The surface this binder covers is mostly helical, with an exposed phenylalanine, several alanines and a leucine in the middle and acidic side chains around the rim. It belongs to the hydrogenase maturation factor HypA from an unclassified member of candidate division Zixibacteria. Our binder is a 78-residue miniprotein that meets it mainly with its first two helices. Every structure and outcome we discuss is computed, and none comes from an assay.

Here is the target: MLTGGKMEPVMHELRVATEIMEIVRQEMIRRKLTGIKEVGVRLGALSGFDAEALAFSFEAAVVDTALDGARLKIEQVPVKGKCRSCGRDFEVNEFVFICPHCGSGEMDMTQGEELDITYLVEDKP

And here is the starting binder: QKIIDAYEEEEAEEKLFMGLELIEVRRERSGKLSKSSVRRLKRIFDRYIRRLREKGYDPDFIERVSDRVDEIIEELLR

Folding the sequences together gives this model.
């Protein structure tokens, strides 16, 4: 179950969408691309960002820019850990960082914090 | 669980309206958006609202958010 804690994610999604736009814009200049159809992003569940909100924010933000029409394609990456006590891998749900196999709170997080641009698809005329 | 749902609705509303405000700031810097761009923005926001309904958000909340989007779209067309 998600905690009732409220992150400040609204400002961060808009800021991240703007940062993604800038990174892609610089790459377009470097590679002399004139349009982008799709931007691939890996988004970890612990990143603090909601994938639908980020994709929505990006799509709205690029209207009437050089990236007009570009969409994010987001791969959501679940939180996974490896228990230090029993050695088993498990998926962390609802931010409960306890091994479901042995009850230990000693774990190494193996994924879930990603925020990476992974590919671009050029929008060729 | 009701308290958690209320937080989620408030967060979704905040994300929507901050996105709309960013678009208004850009309009002021770049001049009036074309009708086709405004229509595309409306489709984008309507799609997001539909996703919120699919997630089970309260119909009164959905109506309030939709009304706010319509108000902003009218302002962008002015």
């Amino acid at each position: 179950m998600l905690t009732g804690g409220k992150m400040e994610p609204v400002m961060h999604e808009l800021r991240v969408a703007t940062e993604i736009m800038e990174i892609v814009r610089q790459e377009m200049i470097r590679r002399k691309l004139t349009g982008i159809k799709e931007v691939g992003v890996r988004l970890g569940a612990l990143s603090g960002f909601d994938a639908e909100a980020l994709a929505f924010s990006f799509e709205a933000a690029v209207v009437d820019t050089a990236l007009d029409g570009a969409r994010l394609k987001i791969e959501q990456v679940p939180v996974k850990g490896k228990c230090r006590s029993c050695g088993r891998d498990f998926e962390v749900n609802e931010f409960v960082f306890i091994c479901p196999h042995c009850g230990s709170g000693e774990m190494d997080m193996t994924q879930g914090e990603e925020l990476d641009i992974t590919y671009l698809v050029e929008d060729k005329p | 669980q009701k308290i958690i749902d209320a937080y989620e609705e408030e967060e979704a509303e905040e994300k929507l309206f901050m996105g709309l405000e960013l678009i208004e700031v850009r309009r002021e810097r770049s001049g009036k958006l074309s009708k086709s761009s405004v229509r595309r923005l409306k489709r984008i926001f309507d799609r997001y609202i539909r996703r919120l309904r699919e997630k089970g958000y309260d119909p009164d909340f959905i109506e309030r958010v939709s009304d706010r989007v319509d108000e902003i779209i009218e302002e962008l067309l002015r």

Each variant is built on the best design so far, which we call the parent sequence, and is compared with it.

We begin with four replacements in the binder: G19→L, L41→R, I44→V and Y48→L. G19 has no steady contact, but the others, on helix 2, cover target A60 and V63 (L41), F56, E59 and A60 (I44), and E52, A53 and F56 (Y48). The variant is predicted to bind worse, and no reliable binding pose emerges. Disturbing so much nonpolar packing at once is a plausible cause, though we cannot blame any one replacement.

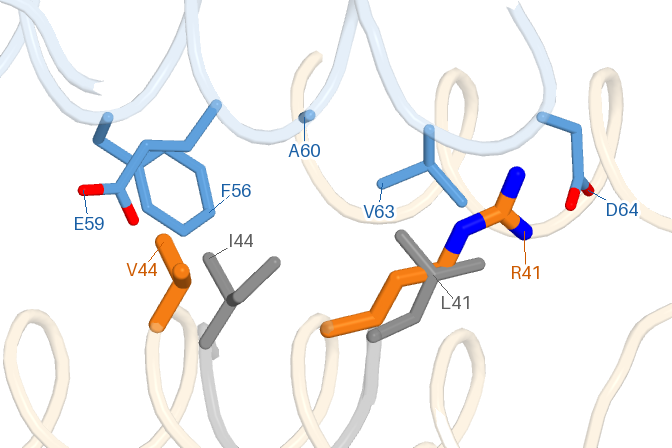
I44→V and L41→R near target F56, E59, A60 and V63, with old side chains in gray, new ones in orange and target residues in blue. Only one of the repeated predictions is pictured each time, with dashes for its possible hydrogen bonds; only those that persist from model to model count as bonds in the text.

Next come E10→W, L33→N, S34→Y and L41→W. Binder E10 grazes target K6, L33 grazes D64, and S34 has no steady partner, leaving L41 as the only firm contact among them. This variant comes out behind in the prediction, with its placement uncertain. Tryptophan may be too bulky for the spot leucine occupies, although the other replacements could contribute.

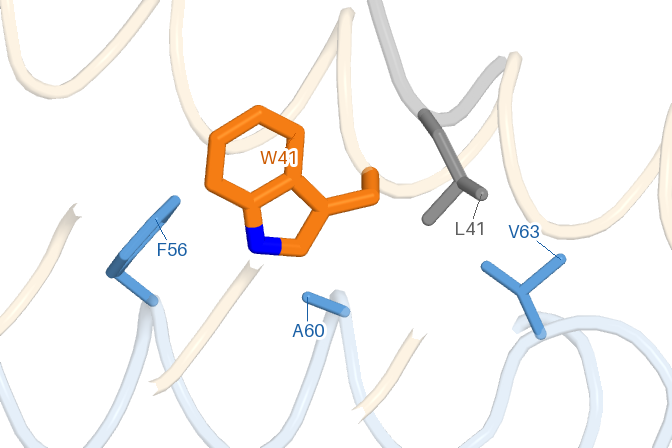
L41→W, overlaid on the parent pose, with target F56, A60 and V63.

Now consider Y7→E, K15→Q, L33→I and R40→F. Binder K15 forms a salt bridge with target E13 and rests on A53, R40 pairs with target D68, and Y7 and L33 make only glancing contacts. The set is predicted to destabilize the complex, and it yields no trustworthy pose. Lost charge pairing could matter, but these replacements cannot be separated.

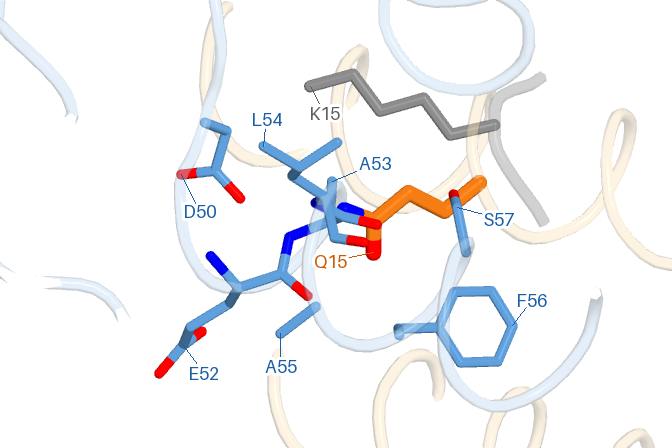
K15→Q, overlaid on the parent pose, near target D50, A53 and F56.

R26→I is a single replacement on helix 1. The arginine lies against target A61 and T65 and hydrogen-bonds to the backbone of V63. The variant is predicted to bind worse and has no dependable pose. Isoleucine has neither the reach nor a side-chain donor for that bond, which probably explains the loss.

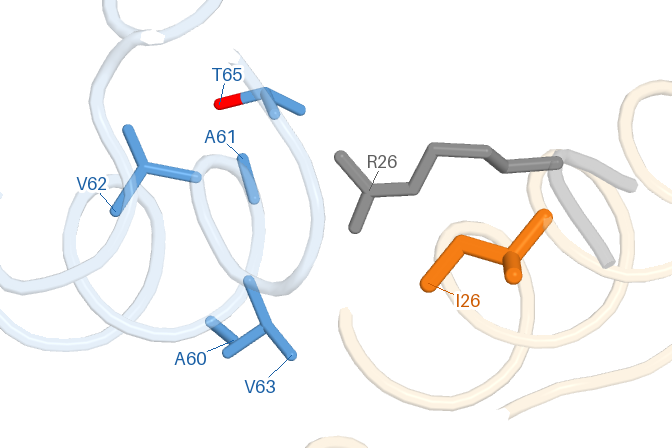
R26→I, overlaid on the parent pose, with target A61, V63 and T65.

P59→E changes a residue on helix 3 that has no steady contact with the target. The prediction is about level with the parent sequence. Glutamate finds no partner either, as we might expect away from the interface, and proline stays.

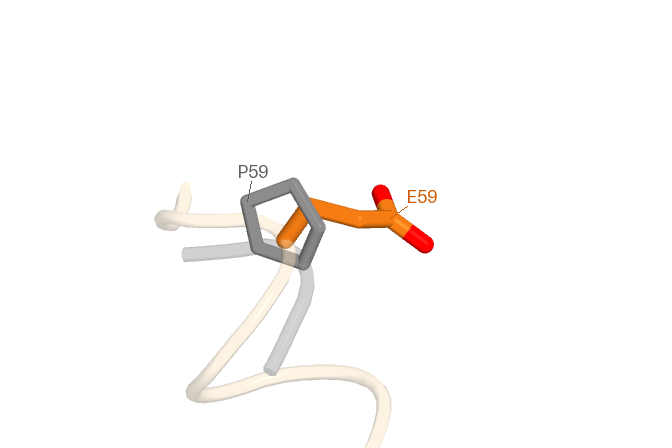
P59→E, with no target residue near enough to draw.

With L41→Q we change only the leucine that sits on target A60 and V63. The variant comes out behind in the prediction, without a well-defined pose. Alanine and valine side chains offer an amide no hydrogen bonds, so glutamine likely gives up contact with water for little return.

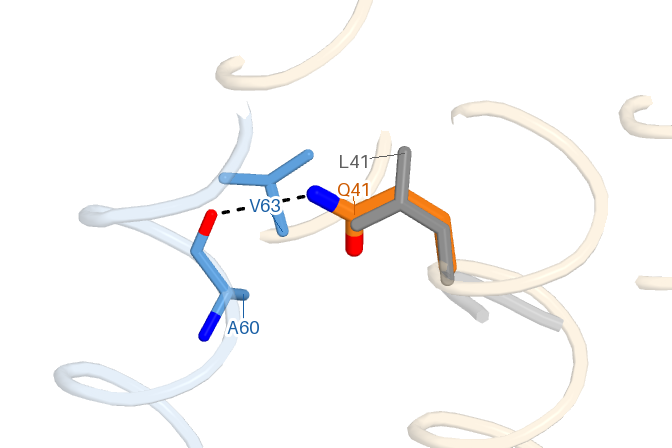
L41→Q beside target A60 and V63.

L41→R, this time by itself, puts a charge in place of that same leucine. It is predicted to destabilize the complex, and the placement is again uncertain. Acidic as the rim is, this spot seems to want a nonpolar side chain of moderate size, a reading that fits glutamine, arginine and the tryptophan-containing variant.

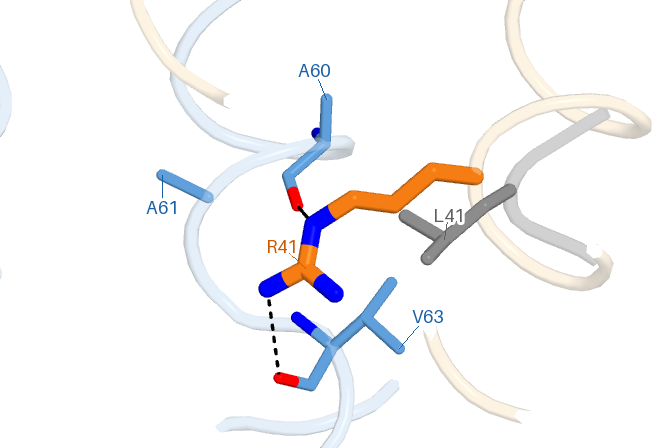
L41→R beside target A60, A61 and V63.

R26→W exchanges the arginine that bonds to the backbone of target V63 for a large aromatic. Predicted binding is worse, with no convincing pose. Tryptophan does carry a donor, but on a rigid ring. Taken with isoleucine, this suggests that the position depends on arginine's flexible reach and polar tip.

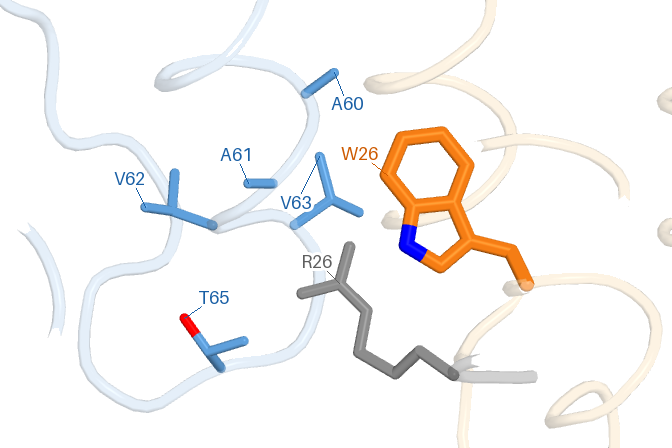
R26→W, overlaid on the parent pose, with target A61, V63 and T65.

We turn to E10→K, K15→P, Y48→M and K55→A. Binder E10 brushes target K6, K15 meets E13 and A53, Y48 covers E52, A53 and F56, and K55 forms a salt bridge with E52. Together the replacements come out behind in the prediction, and no pose can be trusted. Proline tends to break a helix, and the lost ring and salt bridges are suspects too. Our parent sequence is still the starting design.

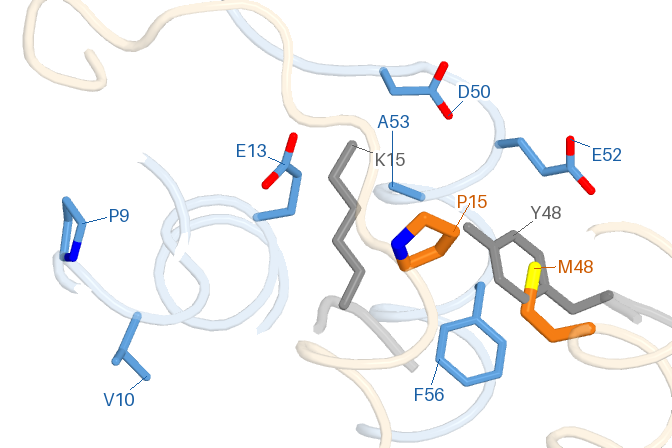
K15→P and Y48→M near target E13, E52, A53 and F56.

K15→T alone replaces the lysine that pairs with target E13 and touches A53. This variant is predicted to bind far better, and it becomes the parent sequence. The pose shifts: threonine packs against target A53 and F56, and binder L22 gains contact with A61. A short side chain with a methyl group may let helix 1 settle more snugly, outweighing the lost salt bridge. Glutamine and proline came with other replacements, so they give no clean comparison.

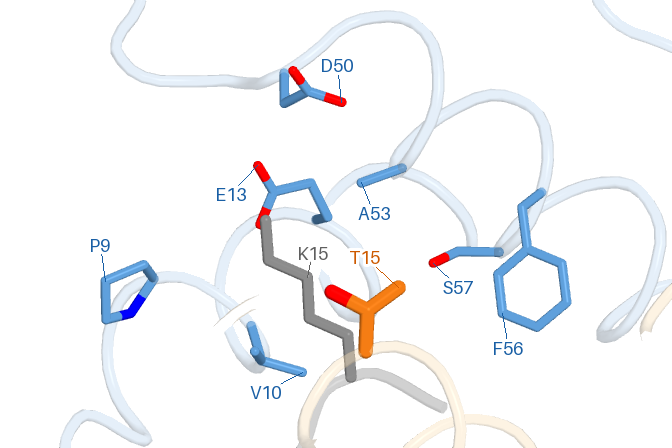
K15→T among target E13, A53, F56 and S57.

On this background we try Y7→R, M18→F, L22→V and S37→E. Binder Y7 has no steady contact, M18 lies on target M11, L22 lies on L14 and A61, and S37 hydrogen-bonds to D64. The prediction puts the variant far behind. R7 finds no partner, F18 meets target V10 and E13, and V22 keeps leucine's partners with a smaller side chain. E37 touches target V63 and D64, trading a hydrogen bond for neighboring negative charges. That repulsion is a likely contributor, though it is not isolated.

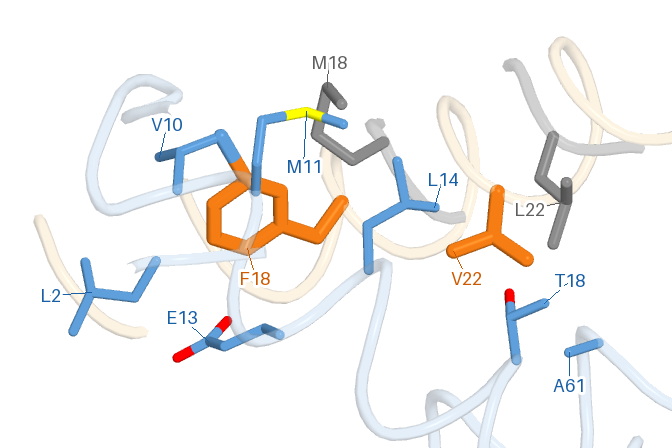
M18→F and L22→V near target V10, M11, E13, L14 and A61.

Another variant combines E14→D, L16→I, E21→I and K55→R. In the parent sequence, E14 rests on target V10, L16 rests on F56, E21 has no steady partner, and K55 pairs with E52. The combination is predicted to destabilize the complex greatly. D14 and R55 keep those partners and I21 gains none, while I16 now only skims target F56. Branching closer to the backbone may cost it the fit against the ring, but the other replacements could share the blame.

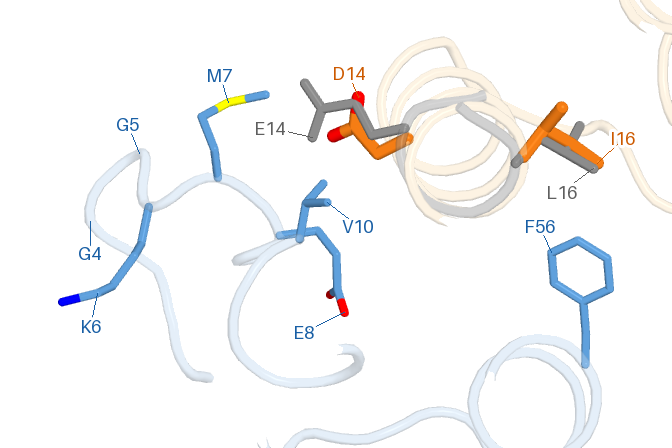
E14→D and L16→I near target K6, V10 and F56.

L16→N changes only that leucine on target F56. The variant is predicted to bind far worse, and its pose becomes unreliable. Asparagine is roughly leucine's shape but polar, and less at home in a helix. With the isoleucine variant, this suggests that both greasiness and shape count here.

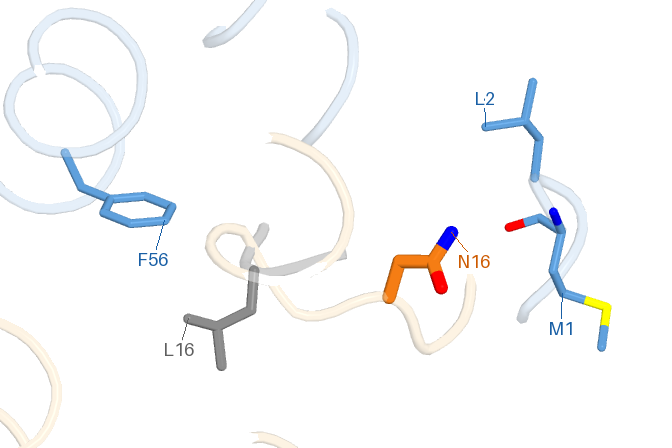
L16→N, overlaid on the parent pose, with target F56.

L22→F enlarges the binder residue lying on target L14 and A61. It comes out ahead in the prediction and is carried forward. Phenylalanine keeps both partners and also reaches target T18. The ring probably fills space that leucine leaves open, consistent with the smaller valine appearing in a variant that fell behind.

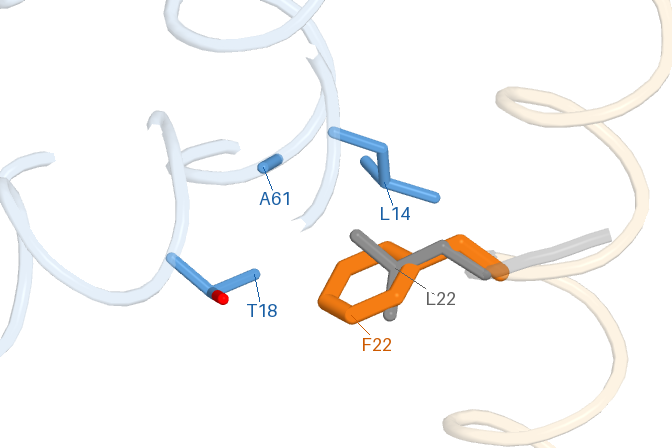
L22→F with target L14, T18 and A61.

Now we make G19→A, R29→A, D58→G and R78→Q, all at binder positions without a steady target contact. The set is predicted to stabilize the complex, and all four replacements enter the parent sequence. A19 packs on target F56, binder E14 gains contact with target H12, and the other three new residues still have no steady partner. Alanine adds a methyl group and favors a helix more than glycine does, making it an attractive explanation, but we never see it alone. The earlier leucine at 19 also came in company.

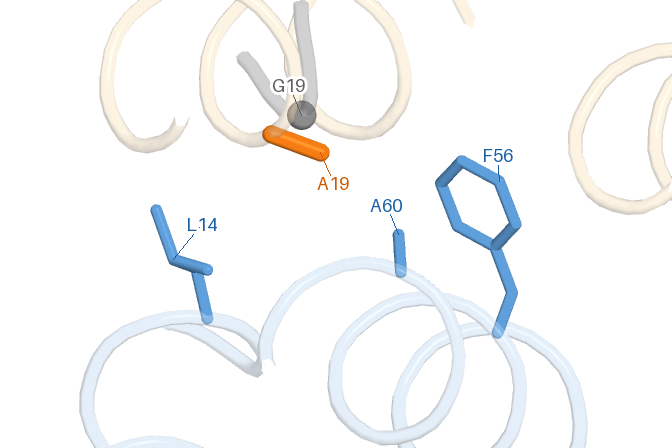
G19→A near target L14, F56 and A60.

M18→D replaces a methionine that now lies against target H12 and L14. The prediction is essentially unchanged, so we keep the parent sequence. Aspartate only grazes target L14, and binder E14 loses its contact with H12. The contacts do not explain why this costs so little; perhaps this edge bears little of the load.

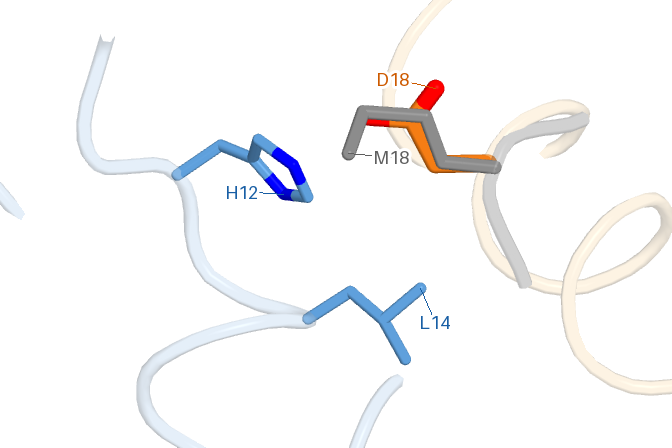
M18→D with target H12 and L14.

The best design overall carries K15→T, G19→A, L22→F, R29→A, D58→G and R78→Q. It is predicted to bind far better than the starting design, with a confidently modelled interface.

Here is its sequence: QKIIDAYEEEEAEETLFMALEFIEVRREASGKLSKSSVRRLKRIFDRYIRRLREKGYGPDFIERVSDRVDEIIEELLQ

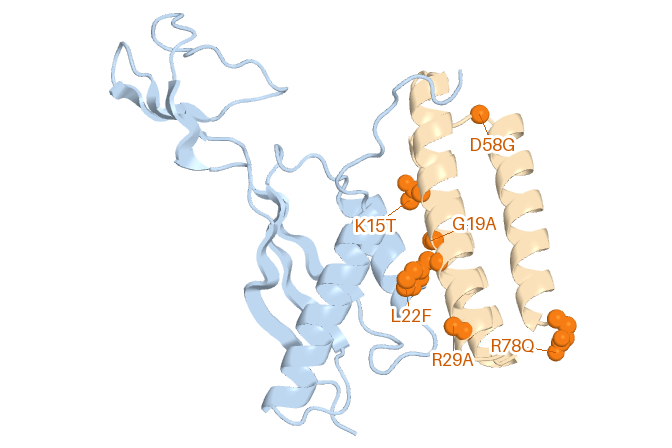
The whole final complex, with the target in pale blue, the binder in pale orange and side chains that differ from the start as orange spheres.

So what does this target want? The predictions favor close, largely nonpolar packing around its F56, supplied by binder T15, L16, A19, I44, F45 and Y48. Among these, single replacements support a compact threonine at 15 and leucine at 16. The predictions also favor an aromatic ring at binder position 22, against target L14, T18 and A61, and leucine at 41, over A60 and V63.

At the rim, they favor arginine at 26, which in the best design hydrogen-bonds to the backbone of target A61 and V63. That design also keeps binder S37 bonded to target D64, R40 paired with D68, R47 with E59, and R51 and K55 with E52, although none of these is tested alone. Binder positions 18 and 59 tolerate an acidic residue without gaining from it. The predictions argue against polar or charged side chains at 16 and 41, against hydrophobic substitutes for R26 and, more tentatively, against a negative charge beside target D64.